# Reading an antibody interface, design by design

The starting design is an antibody Fv that rests its heavy-chain loops on the strands and loops of a bacterial molybdopterin synthase sulfur carrier subunit. All structures here are computed, and every verdict on binding is a prediction from a modelled interface, not a measurement.

Target: MTAQVTIRYFASLRETAGVPSESFTTAAANARELYEQLSHRYGFKLEEKHLKLSINRSYQPFESTIKSGDEIAFIPPVSGG

Starting design: VH: EVQLVESGAEVKKPGSSVKVSCKASGDTSSSFVISWVRQAPGQGLEWMGGILSVDDTTNYAQKFQGRVTITADESTSTAYMELSSLRSEDTAVYYCARPVLEYDEDGGYYDVMEVWGQGTTVTVSS VL: QSALTQPASVSGSLGQSVTISCTGSSSDVGGGNYFSWYQQHPGKAPNLMIYDTNRSSGVSNRFSGSKSGNTASLTISGLQAEDEADYYCSSQTKGNIMVFGGGTKLTVL

This is the structural model for those sequences.
């Protein structure tokens, strides 16, 4: 079972991915697995524990399920604060 | 939809501490990004701080640094705000609020306080 | 003093329009150009009305937000008695510190 989602990248993740956003098809059960897939794909250095996750503009835990049409954002910490 | 329910009113003596709870409930549970905002009688809103519960990241207004501690229990969907060394000036209604993320195509993002608790009245008197 | 400056009060007659301003320092607000507006009736929690220049869900189109530089404006058209309330702007400073303006009391005449 797969879902088609929109992923938005910010800060260092955006720089590493080389795109501001993308449509992505995934069989990941939750956002944690999705982030693992994307980390493998792009070589992200940041671990999940340093990120905020948003699904459809609402902050969510990484255990949250993924479904088609979701808009998913991974928010790294801001530098300099 | 998310709802925030705060603990009941408190009467405290100067020098003591108060701990207010804020329980989130609803059919879509979210990570706990909870902010605390207080309002003294006849005064404006004053942001105290907030927490992202998944990693216990906290952020405090400078005015309260050293006196406020914000914690969360993800298993019960509850955040706590503890204010120590209470003074009469700390008499206020204490609100919890749940920020949500807003962002634009240019990579800007910001939080807005979409959902608010009902408020907890804390009275500090001798 | 607050990093966001609002007038203490404004007034308008039924059916007219009023505008409430909120001015921030760009150095203190971290260049943040995202202002939000909250309405608060006596004894009630604040209610989100405007985020940036967008209306929150369920908010009447009589309420509109705009911004220019470090100044945001809330305009309420077709004033009704229930619009009488306190209005707060907010923004985020560097380091994700949220700040509120001092609030503006709207009186409907």
């Amino acid at each position: 079972m797969t879902a088609q989602v929109t992923i938005r990248y910010f800060a260092s993740l955006r720089e590493t991915a080389g795109v501001p956003s993308e449509s992505f098809t995934t069989a990941a059960a939750n956002a944690r697995e999705l982030y693992e897939q994307l980390s493998h794909r792009y070589g992200f250095k940041l671990e999940e524990k340093h990120l905020k996750l948003s699904i459809n503009r609402s902050y969510q835990p990484f255990e949250s399920t993924i479904k088609s049409g979701d808009e998913i954002a991974f928010i790294p910490p801001v530098s300099g604060g | 939809e998310v709802q925030l329910v705060e603990s009941g009113a408190e009467v405290k003596k100067p020098g003591s501490s108060v701990k207010v709870s804020c329980k989130a409930s609803g059919d879509t549970s979210s990570s706990f990004v909870i902010s605390w905002v207080r309002q003294a009688p006849g005064q404006g809103l004053e942001w105290m701080g907030g927490i992202l519960s998944v990693d216990d990241t906290t952020n405090y207004a400078q005015k309260f640094q050293g006196r406020v501690t914000i914690t969360a229990d993800e298993s019960t969907s509850t955040a706590y705000m503890e204010l120590s060394s209470l003074r009469s000036e700390d008499t206020a209604v204490y609100y919890c609020a749940r920020p949500v993320l807003e962002y634009d195509e240019d990579g800007g993002y910001y939080d807005v306080m979409e959902v608010w608790g009902q408020g907890t009245t804390v009275t500090v008197s001798s | 003093q607050s990093a966001l400056t609002q007038p203490a009060s404004v007034s308008g007659s039924l059916g007219q329009s009023v505008t409430i301003s909120c001015t921030g320092s760009s150095s203190d607000v971290g260049g943040g150009n995202y202002f939000s507006w909250y309405q608060q009736h006596p004894g009630k929690a604040p209610n989100l009305m405007i985020y940036d220049t967008n209306r929150s869900s369920g908010v009447s189109n009589r309420f509109s937000g705009s911004k220019s530089g470090n100044t945001a404006s809330l305009t309420i058209s077709g004033l009704q008695a229930e619009d009488e309330a306190d209005y707060y702007c907010s923004s985020q400073t560097k380091g994700n510190i949220m700040v509120f303006g001092g609030g503006t009391k709207l009186t409907v005449l």

Numbering is sequential along each chain. In CDR-H1, heavy S31 hydrogen-bonds to the backbone of target Y59, and heavy V33 lies against that tyrosine. In CDR-H2, heavy L52 and V54 meet target K52 and P61. In CDR-H3, heavy L101 and E102 hold target R57, while heavy Y103 and Y109 both lean on target F10. Each design mutates the best one so far, called the template.

## Design 1

The mutations are heavy S29→G, E102→D and G107→N. The serine grazes target Q60, the glutamate forms a salt bridge with target R57, and the glycine brushes target F10 and R14.

The design scores level with the template, which stays. Aspartate keeps the salt bridge despite its shorter reach, and the other two positions lose only marginal contacts, which probably explains the tie.

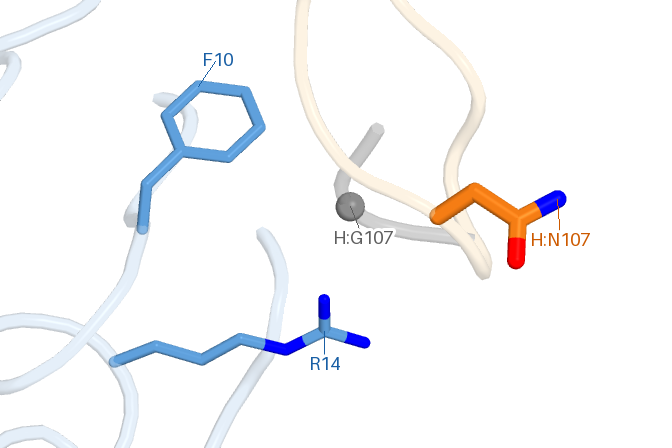
Heavy G107→N is shown with the old residue in gray, the new in orange, and target F10 and R14 in blue. Here and below, any dashes link polar atoms that lie close in one sampled model; some don't hold up in repeat predictions, and the text doesn't count them.

## Design 2

Heavy Y109→F removes the hydroxyl from a ring lying against target F10, I75 and V78.

Predicted binding is essentially unchanged, and the template keeps its tyrosine. Phenylalanine covers the same nonpolar patch, suggesting that the hydroxyl adds little.

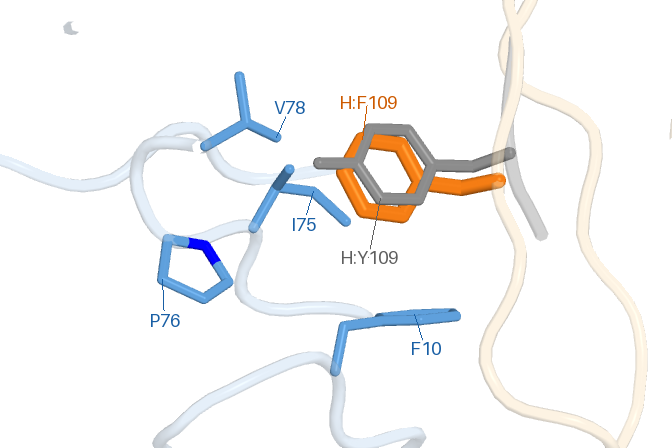
Heavy Y109→F appears with target F10, I75, P76 and V78.

## Design 3

Heavy T28→L, S30→Y and Y103→Q come together. The threonine has no lasting contact, the serine skims target S58 to Q60, and the tyrosine spans target R8, F10, R57, E71 and A73.

This is a poorer predicted binder, and it cannot be placed reliably on the target. Losing the broad ring at heavy 103 is a plausible cause, though added bulk in CDR-H1 could contribute.

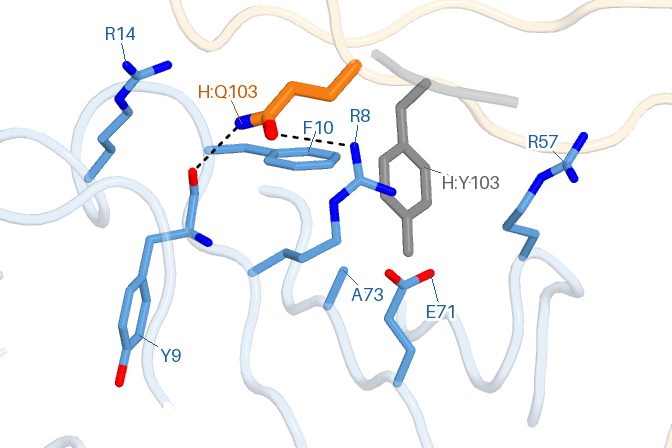
Heavy Y103→Q is shown with target residues including R8, F10, R57 and E71.

## Design 4

This design carries heavy S31→T, E102→H and D111→Y. The serine and aspartate hydrogen-bond to target Y59, and the glutamate pairs with target R57.

The modelled interface deteriorates, leaving no dependable pose. Branched or bulky replacements may disturb these polar contacts, but their effects cannot be separated.

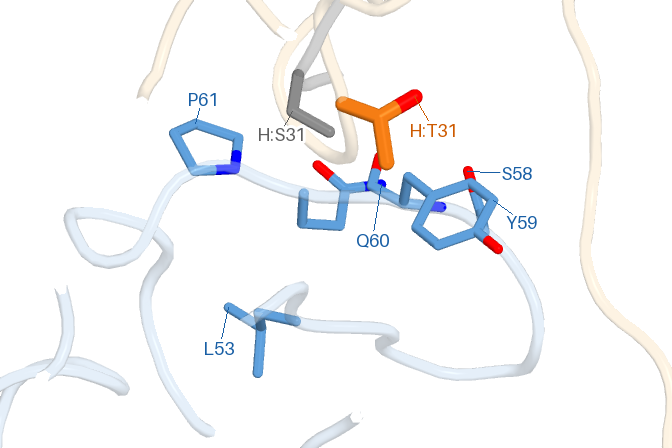
Heavy S31→T is laid onto the template's pose, with target L53 and S58 to P61.

## Design 5

Heavy S30→N replaces a serine that only skims target S58, Y59 and Q60.

The mutation is predicted to strengthen binding, and the design becomes the template. Asparagine rests on target P61, while heavy L52 loses contact with target K52 and heavy Y103 with target A73. The longer side chain may seat CDR-H1 better against this target loop.

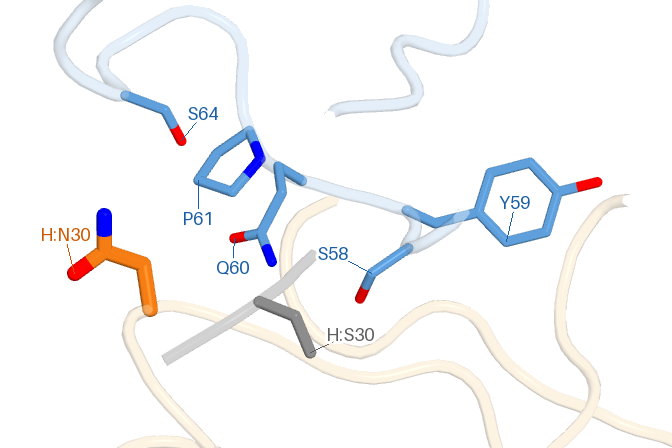
Heavy S30→N appears with target S58 to P61 and S64.

## Design 6

Heavy Y103→F and Y109→E join light G31→D. In the template, heavy Y103 hydrogen-bonds to target R8 and E71, heavy Y109 covers target F10 and I75, and the glycine has no stable contact.

The design scores far below the template, and its placement is uncertain. Putting a carboxylate on a nonpolar patch is the likeliest cost, although the lost hydroxyl at heavy 103 could also matter.

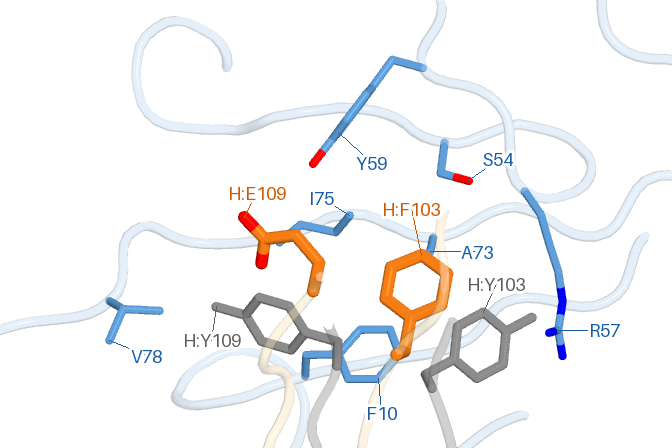
Heavy Y103→F and Y109→E are drawn with target residues including F10, R57 and I75.

## Design 7

Heavy V33→A and E102→Q accompany light G31→D. The valine touches target Y59, the glutamate bridges to target R57, and the glycine has no regular partner.

The modelled interface improves greatly, and all three mutations enter the template. Glutamine hydrogen-bonds to target R57, while neither other new residue holds a contact. Heavy L52 now meets target K52 and Y59, and heavy S31 gains a backbone hydrogen bond to target Q60. Heavy L101 leaves target I75, and heavy Y103 and D111 lose hydrogen bonds to target E71 and Y59. The smaller alanine may let the loops resettle, but no single mutation can take the credit.

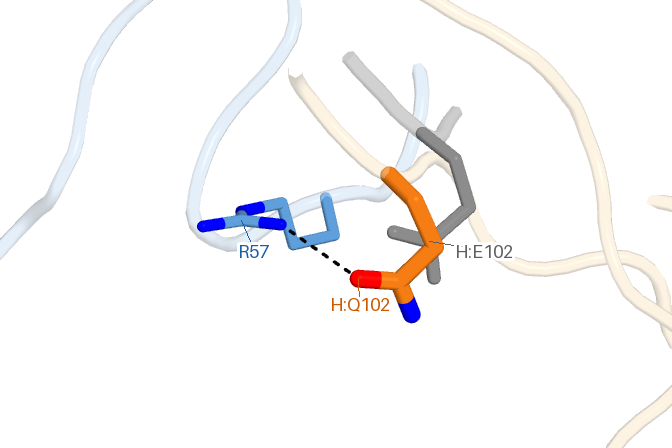
Heavy E102→Q is shown beside target R57.

## Design 8

Heavy Y109→E, now alone, replaces the ring covering target F10 and I75.

It is predicted to weaken binding and is dropped. Glutamate still reaches target I75 but loses F10, consistent with this patch preferring an aromatic surface to a charge.

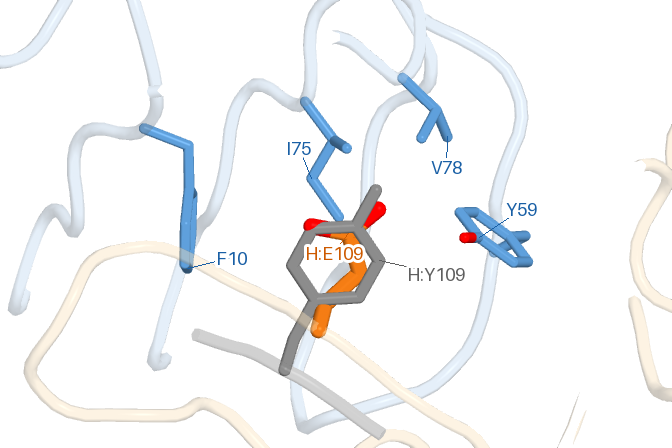
Heavy Y109→E appears with target F10, Y59, I75 and V78.

## Design 9

Heavy V112→T puts a hydroxyl on a CDR-H3 residue with no sustained target contact.

The design scores below the template. Threonine also stays clear of the target, yet contacts shift elsewhere. Gains include a hydrogen bond from heavy R98 to target S58, and losses include the salt bridge from heavy D55 to target K52 and contacts with target Q60. The effect seems indirect, perhaps through loop shape.

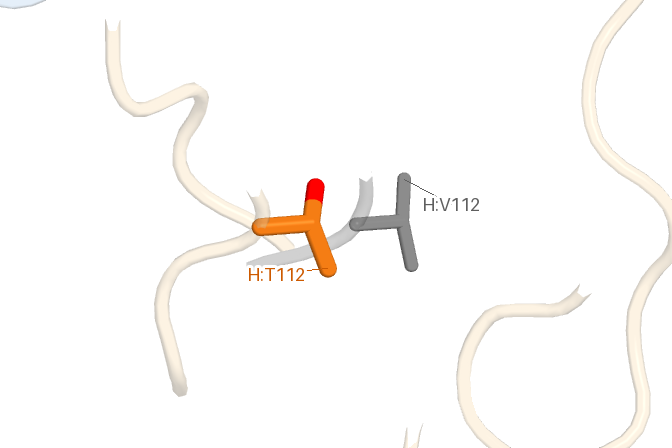
Heavy V112→T is shown with no target residue near enough to draw.

## Design 10

The mutations are heavy P99→V, heavy Y103→F and light S56→A. Only the tyrosine engages the target, hydrogen-bonding to its S54 and lying across its R8, F10, R57, E71 and A73.

The result is a better predicted binder and the new template. Phenylalanine keeps the packing without the hydrogen bond, so the ring appears to be what matters. The other two positions remain out of steady contact, and the contacts do not explain the gain.

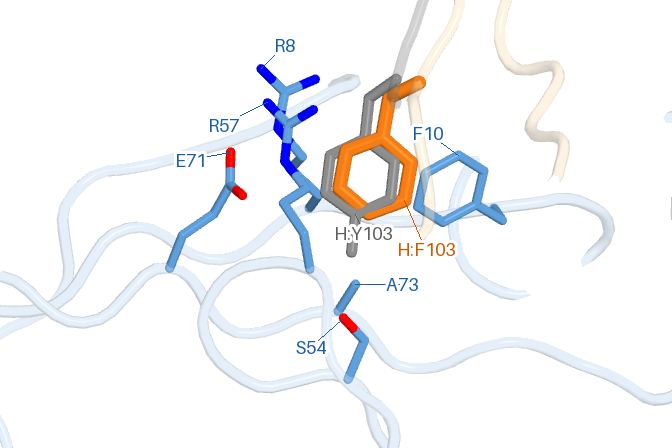
Heavy Y103→F is drawn with target R8, F10, S54, R57, E71 and A73.

## Design 11

Heavy L52→F, D55→K and Q102→K are combined. The leucine lies against target K52 and Y59, the aspartate pairs with target K52, and the glutamine bonds to target R57.

The modelled interface deteriorates sharply. Phenylalanine retains only target Y59, both polar links vanish, and heavy L101 loses its backbone bond to target R57. Repulsion between the new lysines and the target's K52 and R57 is a likely contributor.

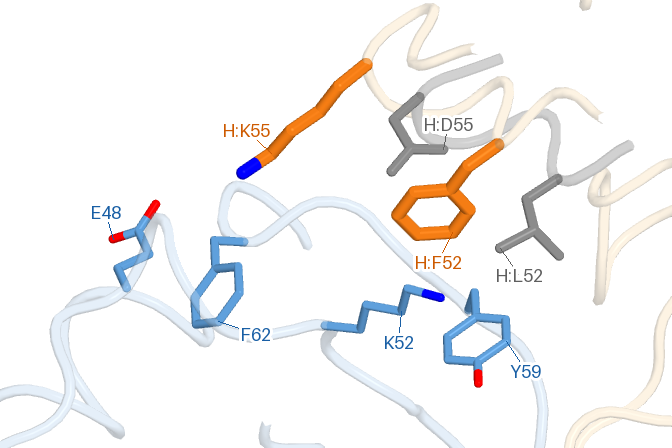
Heavy L52→F and D55→K appear with target E48, K52, Y59 and F62.

## Design 12

Heavy Y109→E is made in the current template, where the tyrosine touches target F10, I75 and S79.

The design scores below the template. Glutamate keeps contact with both target F10 and I75 this time, so merely reaching the patch seems insufficient. Burying a charge there is probably costly.

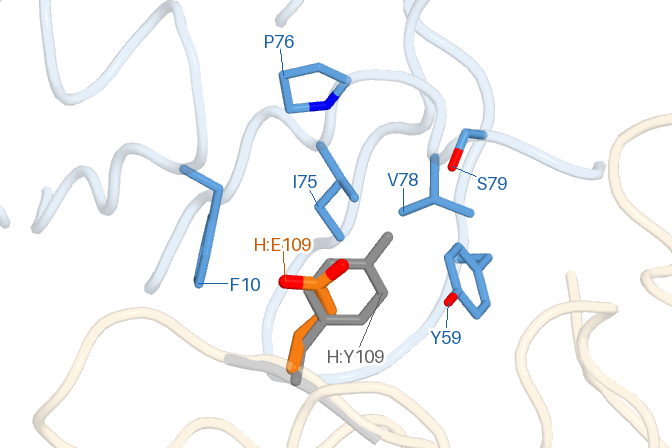
Heavy Y109→E is shown with target residues including F10, I75 and S79.

## Design 13

Heavy L101→D and G108→K come with light Y34→F. The leucine shares a backbone hydrogen bond with target R57 and nestles among target R57, Y59 and I75. The glycine grazes target F10, and the tyrosine touches target G81.

Predicted binding is much weaker, and no trustworthy pose emerges. Aspartate is probably a poor fit for the leucine's largely nonpolar seat, though the other mutations may share the blame.

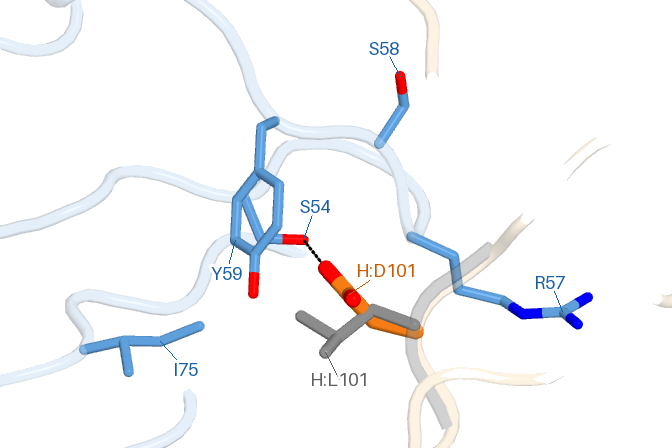
Heavy L101→D appears with target S54, R57, S58, Y59 and I75.

## Design 14

Heavy L101→E, F103→D and Y109→G replace side chains that together cover the target around its F10, R57, Y59 and I75.

This is a poorer predicted binder, and it sits differently. Heavy E101 now hydrogen-bonds to target H50 and the backbone of target V78, while the other two merely brush target H50. Stripping these hydrophobic side chains from CDR-H3 probably removes the anchor for the earlier pose.

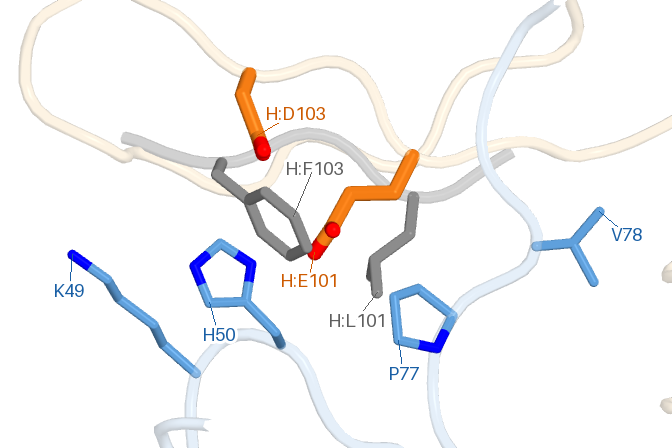
Heavy L101→E and F103→D are shown with target K49, H50, P77 and V78, with the template laid onto the new pose.

## Design 15

Here the mutations are heavy L52→S, D106→N and D111→N. The leucine rests on target K52 and Y59, while the aspartates lightly touch target R14 and Y59, respectively.

The design scores far below the template. Serine only grazes target Y59, the asparagines keep their faint contacts, and heavy S29 gains a hydrogen bond to target Q60. Lost leucine packing is a likely cause, possibly compounded by removing negative charge near a basic surface.

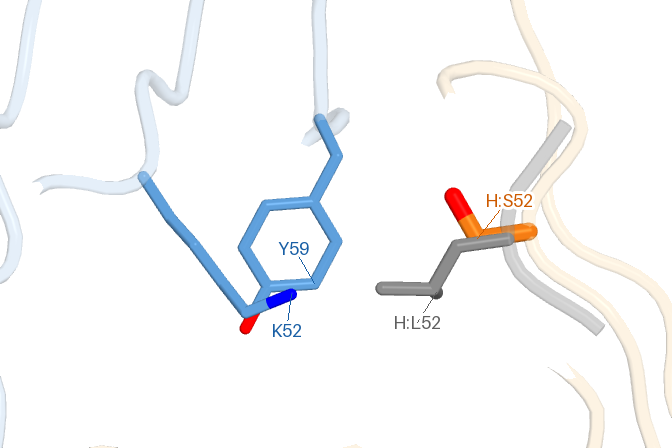
Heavy L52→S is drawn with target K52 and Y59.

## What the predictions favor

Design 10 is the best overall, a far better predicted binder than the start, with a confidently modelled interface. It carries heavy S30→N, V33→A, P99→V, E102→Q and Y103→F, plus light G31→D and S56→A.

Final design: VH: EVQLVESGAEVKKPGSSVKVSCKASGDTSNSFAISWVRQAPGQGLEWMGGILSVDDTTNYAQKFQGRVTITADESTSTAYMELSSLRSEDTAVYYCARVVLQFDEDGGYYDVMEVWGQGTTVTVSS VL: QSALTQPASVSGSLGQSVTISCTGSSSDVGDGNYFSWYQQHPGKAPNLMIYDTNRASGVSNRFSGSKSGNTASLTISGLQAEDEADYYCSSQTKGNIMVFGGGTKLTVL

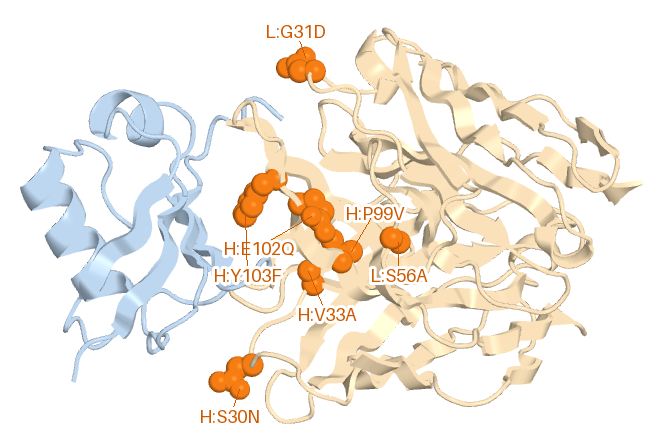
The final complex shows the target in pale blue, the binder in pale orange and the mutated side chains as orange spheres.

The predictions favor hydrophobic CDR-H3 side chains over target F10, Y59 and I75: leucine at heavy 101 and aromatic rings at heavy 103 and 109, whose hydroxyls appear dispensable. Target R57 takes a backbone bond from heavy 101 and a hydrogen-bond acceptor at heavy 102, which need not be charged.

Around target K52 and the target's S58 to P61 loop, the favored arrangement has small polar residues at heavy 30 and 31, alanine at heavy 33, aliphatic residues at heavy 52 and 54, and aspartate at heavy 55.

The models discourage acids at the hydrophobic CDR-H3 positions, lysines facing target K52 and R57, and threonine at heavy 112. Only heavy 30, 109 and 112 are tested singly, so the other preferences are more tentative.